The target is a toxin glutamine deamidase domain-containing protein from Fannyhessea vaginae, and the sequence used here may cover just one domain of it.

Target sequence: MGAFRGAKTDVVGARTRKKAEENLVNKMKSYGEGSRAIVCVQWNGNASGHVFNAEYKNSKMFYRDAQTGKNVNIQHYLSMARPQSVGLVRTDNLRLSDRIRNFVTQTRR

The starting binder, a 124-residue nanobody: EVQLLESGGGEVQPGGSLRLSCAASGFTFSNYFMSWYRQAPGKQREWVSIISHGGSTAYAESVKGRFTISRDNAKNTLYLQMSSLRAEDTAVYYCARSNFGFPEDDDDDMYDYWGQGTLVTVKP

Here is the predicted structure of the unmutated complex.
Amino acid sequence: MGAFRGAKTDVVGARTRKKAEENLVNKMKSYGEGSRAIVCVQWNGNASGHVFNAEYKNSKMFYRDAQTGKNVNIQHYLSMARPQSVGLVRTDNLRLSDRIRNFVTQTRR
Amino acid sequence: EVQLLESGGGEVQPGGSLRLSCAASGFTFSNYFMSWYRQAPGKQREWVSIISHGGSTAYAESVKGRFTISRDNAKNTLYLQMSSLRAEDTAVYYCARSNFGFPEDDDDDMYDYWGQGTLVTVKP
Repeated sequence: MGAFRGAKTDVVGARTRKKAEENLVNKMKSYGEGSRAIVCVQWNGNASGHVFNAEYKNSKMFYRDAQTGKNVNIQHYLSMARPQSVGLVRTDNLRLSDRIRNFVTQTRR
Repeated sequence: EVQLLESGGGEVQPGGSLRLSCAASGFTFSNYFMSWYRQAPGKQREWVSIISHGGSTAYAESVKGRFTISRDNAKNTLYLQMSSLRAEDTAVYYCARSNFGFPEDDDDDMYDYWGQGTLVTVKP
């Protein structure tokens, strides 16, 4: 039984770590205030990948270890990662951005 | 061809346990992040859990402490151990494969892939 194809997970990687972080922040902003996602990175070398939490709140980014909840220094994590291999899995249940038109809001809250 | 086949669903009483499996083939399983999603009737598909190729994990808050994701790279199999099941866990559960790299010429890298799902029913 074959798998079904779906839209690619949001990829925010870039050729540089600085650009990858910019892409990540911009994507989270586009999700809207209060958005949350799992950041998925591949470490340099192919030994492992890692996941951690991101939240965009009060116009700021917050990053936390997925197991301990402790703060993560994003520049440090990205310094150890392949900048091309950064993805986001959205985990919040925000339905629509604040700019979504009224009729959509009225039919599917 | 990428193939993902979920199994292990069924009916269970509240508080019960089930173990879901996802048999993968057609790709190098150990190179990919793997996820579980679920979709209850009339609701949008929601993320449940993710595991990196190296075993790092994360869970949706609604299942944390009750569900455990794992993988056996030698058997090309993803697992979800579910315990303390509740009526709210009733859903079709989907195995998914994700690729976070840049798109390449290879069609395999342009998509995330999903299985057909397995139904879990927790009786009222």

Residues are numbered sequentially along each chain, not by an antibody scheme. The site takes in the target's N-terminal stretch, a largely hydrophobic strand surface around I38, C40, V51 and V89, and exposed backbone from A47 to V51. The nanobody meets it with all three CDR loops and part of its framework.

All structures and binding effects here are computed rather than measured, so they may be mistaken. Each trial edits the template, meaning the best design so far, and is compared with it.

## Trial 1: H53N and S98F

What happens with H53N in CDR2 and S98F in CDR3? H53 lies against target Q42 and S48 and hydrogen-bonds to the backbone of G49, while S98 only grazes target T9.

Predicted binding is stronger, and both edits enter the template. N53 keeps the bond to target G49 and adds others to Q42 and the A47 backbone, whereas F98 still just brushes target T9. The amide seems suited to this polar edge, though the two edits cannot be credited separately.

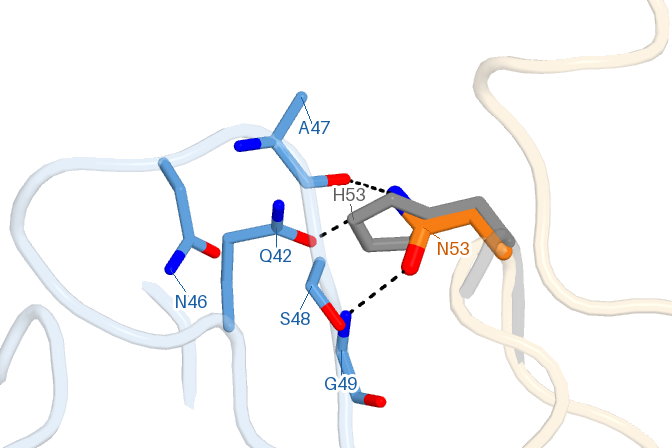
H53N beside target Q42 and N46 to G49, with the old side chain in gray, the new one in orange and target residues in blue. Dashes in these pictures mark polar contacts in a single prediction; the text counts only contacts that most of the models share.

## Trial 2: G54Y and D105L

How does the binder fare with G54Y and D105L? In CDR2, G54 lightly touches target S48 and G49; in CDR3, D105 has no steady partner.

Predicted affinity decreases sharply, and the variant cannot be placed reliably on the target. A tyrosine may not fit where glycine sat, although losing the aspartate could also matter.

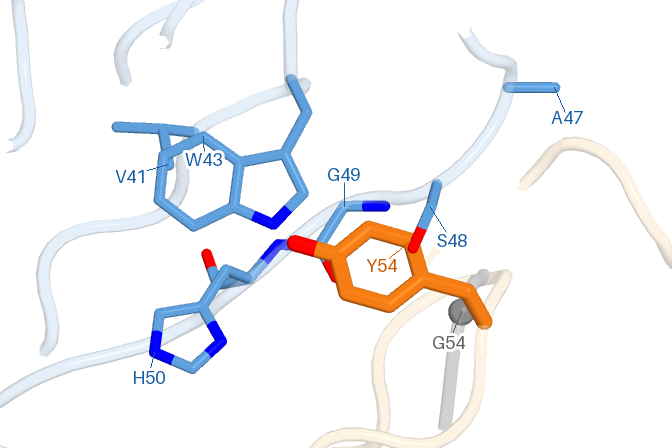
G54Y laid onto the template's pose, near target W43 and A47 to H50.

## Trial 3: F98M and E104Y

What about two CDR3 edits, F98M and E104Y? F98 skims target T9, and E104 makes no lasting contact.

This variant is expected to be a much weaker binder. No dependable binding arrangement emerges, and the sparse contacts of the old residues do not explain why.

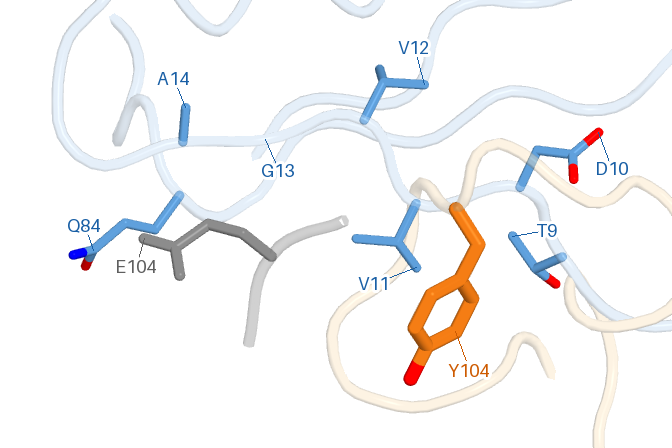
E104Y overlaid on the template's pose, with target T9 to A14 and Q84.

## Trial 4: I50L and S52K

How does CDR2 respond to I50L and S52K? I50 rests on target I38 and V51, while S52 sits against target G49 and hydrogen-bonds to its backbone.

The pair is strongly disfavored by the calculation, leaving the binder's placement uncertain. A long, charged lysine plausibly crowds the spot that serine occupied, but leucine's different branching may contribute.

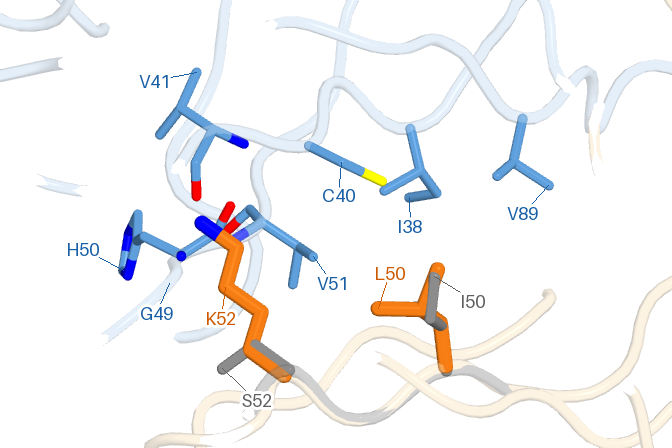
S52K and I50L laid onto the template's pose, near target I38, C40, G49 and V51.

## Trial 5: N99E

What does N99E do on its own? This CDR3 asparagine has no consistent contact with the target.

Predicted affinity increases, and E99 is carried forward. The glutamate itself only grazes target T9, but binder F98 now packs against target C40 and G87, and binder F33 reaches target Q42. Binder I50 eases off target V51. The benefit appears indirect, perhaps from a change in how the loop settles.

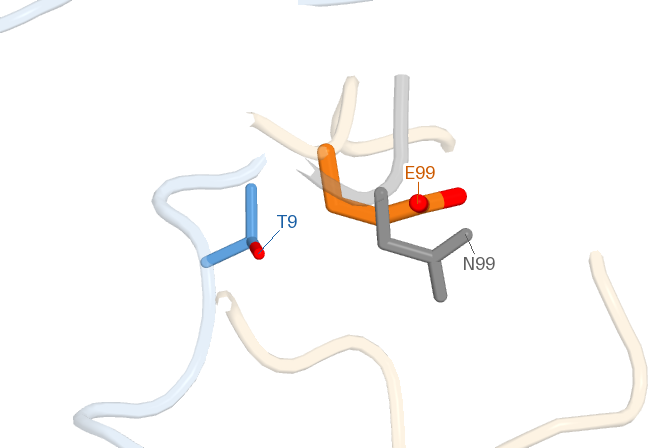
N99E beside target T9.

## Trial 6: F33W and Y111E

What follows from F33W in CDR1 and Y111E in CDR3? F33 nestles among target C40, Q42, G49 and V51, and Y111 lies on target R5 and A7.

Predicted binding is far weaker, with no trustworthy model of the complex. Tryptophan may be too large for the space, and glutamate removes an aromatic face; either could be responsible.

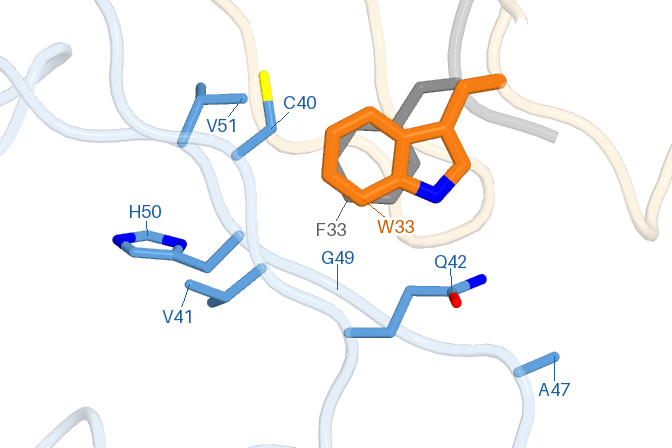
F33W with target C40, Q42, G49 and V51.

## Trial 7: N53P and M110Y

Where do N53P and M110Y lead? N53 hydrogen-bonds to the target backbone at A47 and G49, while M110 in CDR3 brushes target K8 and V11.

Predicted affinity is essentially unchanged, so the template stays. P53 trades the hydrogen bonds for packing against target A47. Y110 makes a backbone-to-backbone bond with target K8 and leans on V11. A loss and a gain might cancel, or both edits might be neutral.

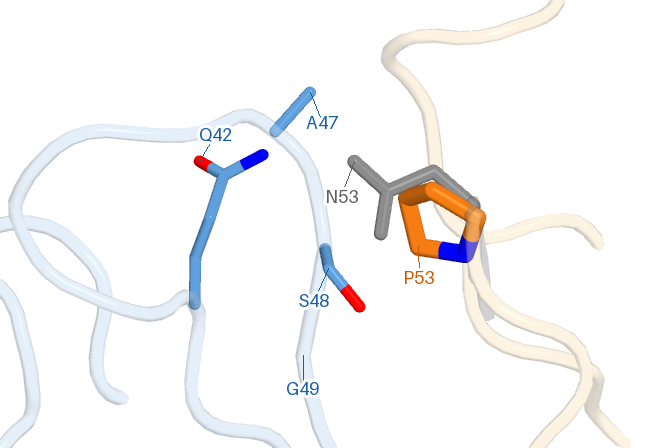
N53P near target Q42 and A47 to G49.

## Trial 8: I50F and F98Y

How do I50F and F98Y play out on the strand surface? I50 now only skims target I38, C40, V51 and V89, while F98 rests on target C40, G87 and V89.

Together they are predicted to impair binding severely. Both new rings contact target C40 and V89, yet binder W47 loses target V89, binder A58 loses target I38, and binder F33 loses target Q42. The added bulk may push neighboring residues off the surface.

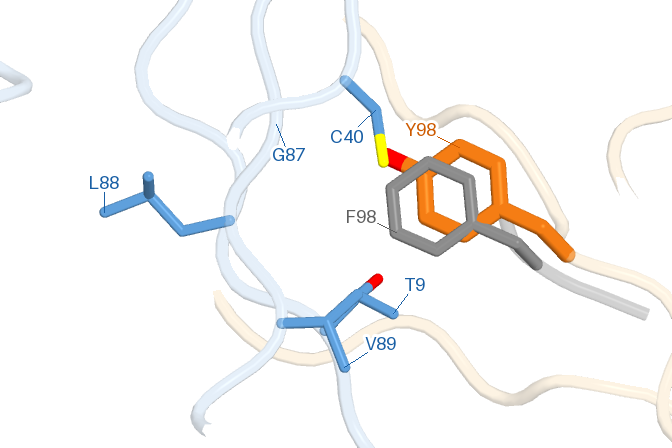
F98Y with target T9, C40 and G87 to V89.

## Trial 9: F33Y and E104I

What comes of F33Y with E104I? F33 contacts target C40, Q42, G49 and V51, and E104 still has no regular partner.

Predicted affinity falls steeply. Y33 hydrogen-bonds to the target backbone at V41 and H50 but no longer meets Q42, and I104 stays unengaged. In CDR3, F100 loses target V86 and G101 loses its backbone bond to target G13. The new hydrogen bonds apparently cannot make up for the disturbance.

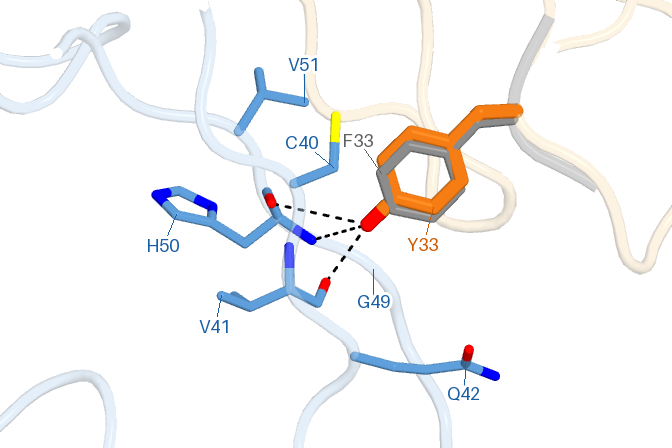
F33Y beside target C40 to Q42 and G49 to V51.

## Trial 10: F98L

What if F98L replaces the ring that sits on target C40, G87 and V89?

Predicted binding is about the same, and the template keeps F98. Leucine makes only glancing contact with target T9 and V89. Other contacts reshuffle: binder F102 gains a backbone bond to target Q84, for example, while binder G101 loses its bond to target G13. The ring therefore seems dispensable.

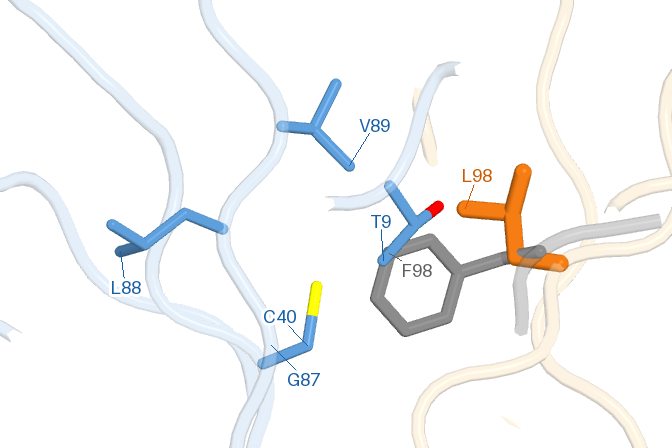
F98L near target T9, C40 and G87 to V89.

## Trial 11: N53P and D112Q

How does N53P behave alongside D112Q? N53 bonds to the backbone of target A47 and G49, and D112 in CDR3 pairs its backbone with that of target G6.

The calculation has no clear preference, and neither edit is kept. P53 again rests on target A47, while Q112 preserves the bond to target G6 and touches T9. A bond between backbones needs no particular side chain, which may explain the tolerance at 112.

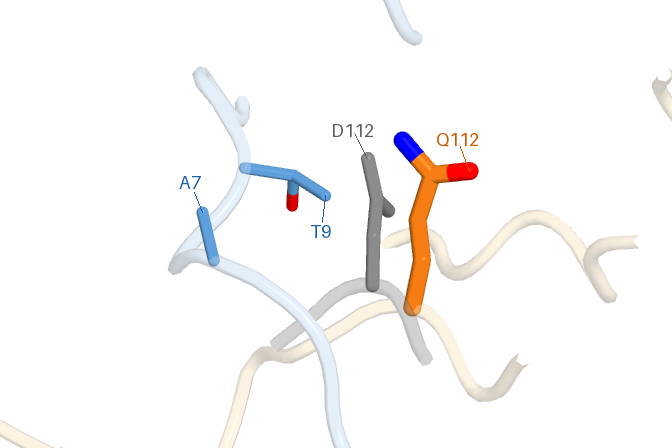
D112Q with target A7 and T9.

## Trial 12: G54N

What is the effect of G54N alone, at the glycine that brushes target S48 and G49?

The result is expected to be a far weaker binder. N54 hydrogen-bonds to target H50 and the G49 backbone, but the nanobody shifts, and its V2, F33 and S52 lose their packing on target A3, Q42 and G49, respectively. As with G54Y, the position probably needs glycine's small size or backbone freedom.

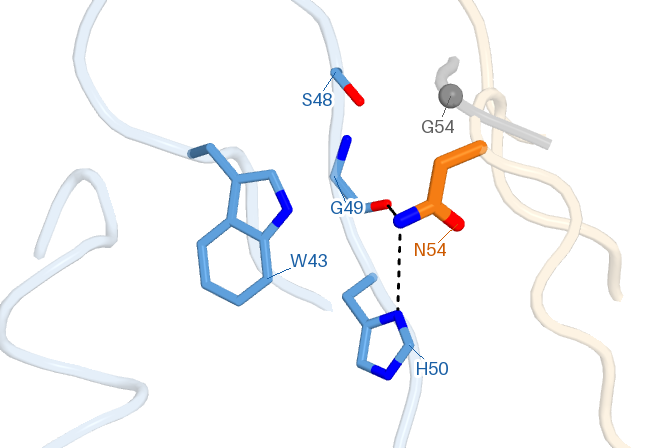
G54N beside target W43 and S48 to H50.

## Trial 13: I50R

How does I50R fare where isoleucine lightly touches target I38, C40, V51 and V89?

It is heavily disfavored by the calculation, and no reliable pose is found. Those target residues are nonpolar, so arginine likely brings both excess bulk and a charge with nothing to pair with.

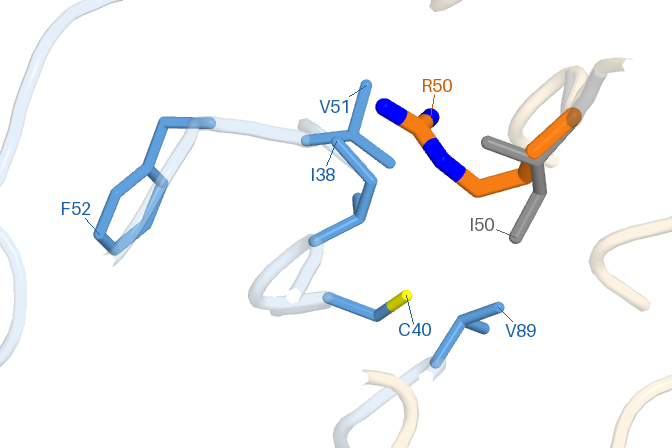
I50R overlaid on the template's pose, among target I38, C40, V51 and V89.

## Trial 14: S52N and Y111E

What changes with S52N and Y111E? S52 touches and hydrogen-bonds to target G49, while Y111 covers target R5 and A7.

Predicted binding is much weaker. N52 keeps the contacts with target G49, but nearby binder S56 loses its packing on target H50 and its bond to the V51 backbone. E111 lies against target R5 and G6 without forming a salt bridge. Crowding in CDR2, loss of the tyrosine ring, or both could account for the drop.

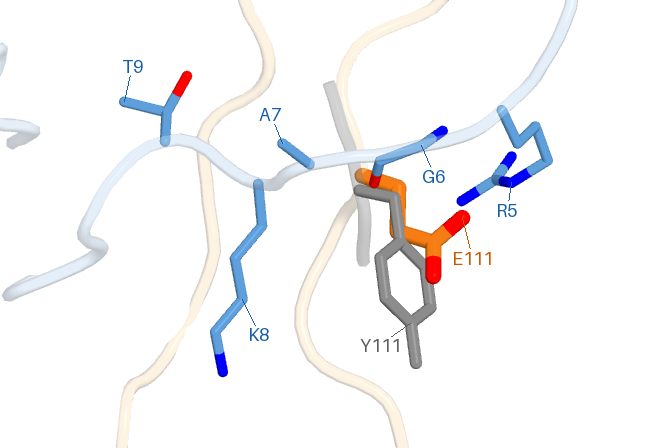
Y111E alongside target R5 to T9.

## Trial 15: F100H and F102N

What do F100H and F102N do to CDR3? F100 sits among target C40 to Q42 and S85 to G87, and F102 lies over target G13 to R15 and Q84.

These edits are predicted to impair binding greatly. H100 merely grazes target V11, N102 has no stable contact, and binder G101 loses its bond to target G13. At least one of the two phenylalanines probably anchors the loop in a way its polar replacement cannot.

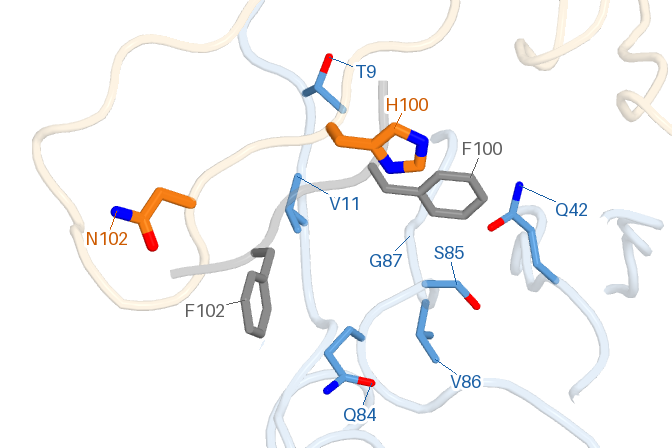
F100H and F102N with target V11, Q42 and Q84 to G87.

## Trial 16: S52W

What happens when S52W replaces the serine bonded to the backbone of target G49?

Predicted affinity decreases by a wide margin. W52 spreads over target Q42, S48 and G49 and bonds to the A47 backbone. Meanwhile, binder F33 loses target Q42 and G49, and binder N53 loses its bond to target A47. Tryptophan seems to gain contacts by displacing its neighbors.

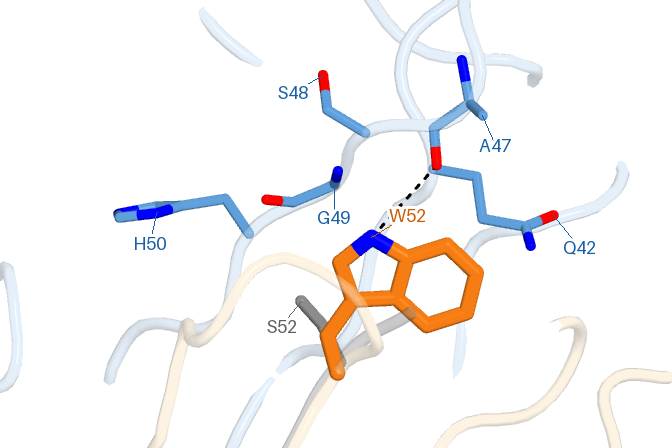
S52W near target Q42 and A47 to H50.

## Trial 17: P103N and M110Y

How do P103N and M110Y act together in CDR3? P103 rests on target V11, and M110 is in slight contact with target K8 and V11.

The pair is predicted to improve binding, and both edits are kept. N103 contacts target V11, V12 and N23 and forms a backbone-to-backbone bond with G13. Y110 packs against target K8 and V11 and pairs with the K8 backbone, while binder F98 and E99 also engage that lysine. Unlike proline, asparagine has a backbone NH to donate, which may help the loop lie along the target. M110Y brought no net gain beside N53P, but neither of the present edits is tested alone.

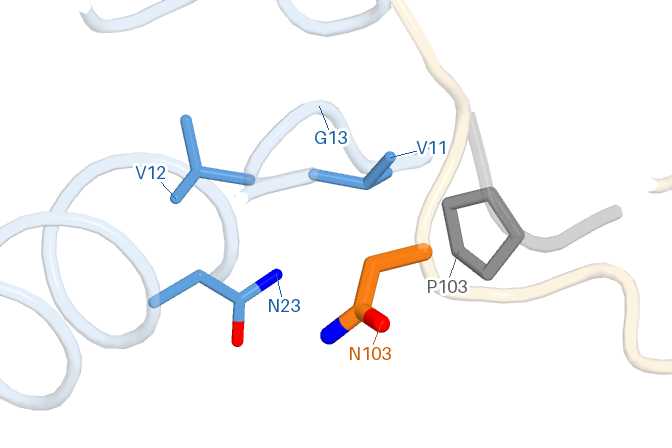
P103N with target V11, V12, G13 and N23.

## What this target wants

The best design comes from trial 17 and carries H53N, S98F, N99E, P103N and M110Y. Its predicted binding is far stronger than that of the starting nanobody, and its interface is modelled with confidence.

Its sequence: EVQLLESGGGEVQPGGSLRLSCAASGFTFSNYFMSWYRQAPGKQREWVSIISNGGSTAYAESVKGRFTISRDNAKNTLYLQMSSLRAEDTAVYYCARFEFGFNEDDDDDYYDYWGQGTLVTVKP

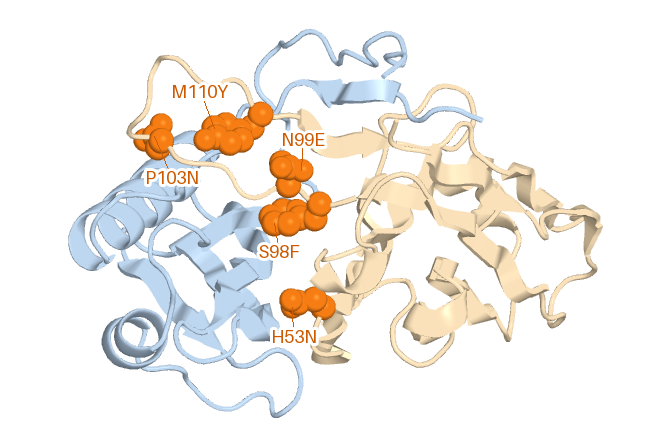
The whole final complex, with the target in pale blue, the binder in pale orange and side chains that differ from the start as orange spheres.

The predictions favor a binder that follows the target's N-terminal stretch backbone to backbone. Binder V2, W114, D112 and Y110 pair with target A3, F4, G6 and K8, respectively, while binder G101 and N103 both pair with target G13. Glutamate is favored over asparagine at binder position 99, and N103 and Y110 are favored as a pair. Binder Y111 is worth keeping against target R5, although its replacement is only tested alongside other edits.

On the strand surface, the predictions favor hydrophobic side chains of fitting size: the binder's F33, W47, I50 and F100, with phenylalanine or leucine at 98. Binder F102 covers the adjoining loops. In CDR2 they favor small residues, namely serine at 52 and glycine at 54, with N53 and S56 hydrogen-bonding to the target's exposed backbone.

The changes to avoid, by these calculations, are arginine at binder position 50, larger side chains at 52 or 54 and, on the evidence of paired edits, bigger rings at 33 or polar replacements at 100 and 102. Several disfavored variants gain hydrogen bonds while their neighbors lose contacts, so an edit here is best judged by its predicted effect on the whole interface.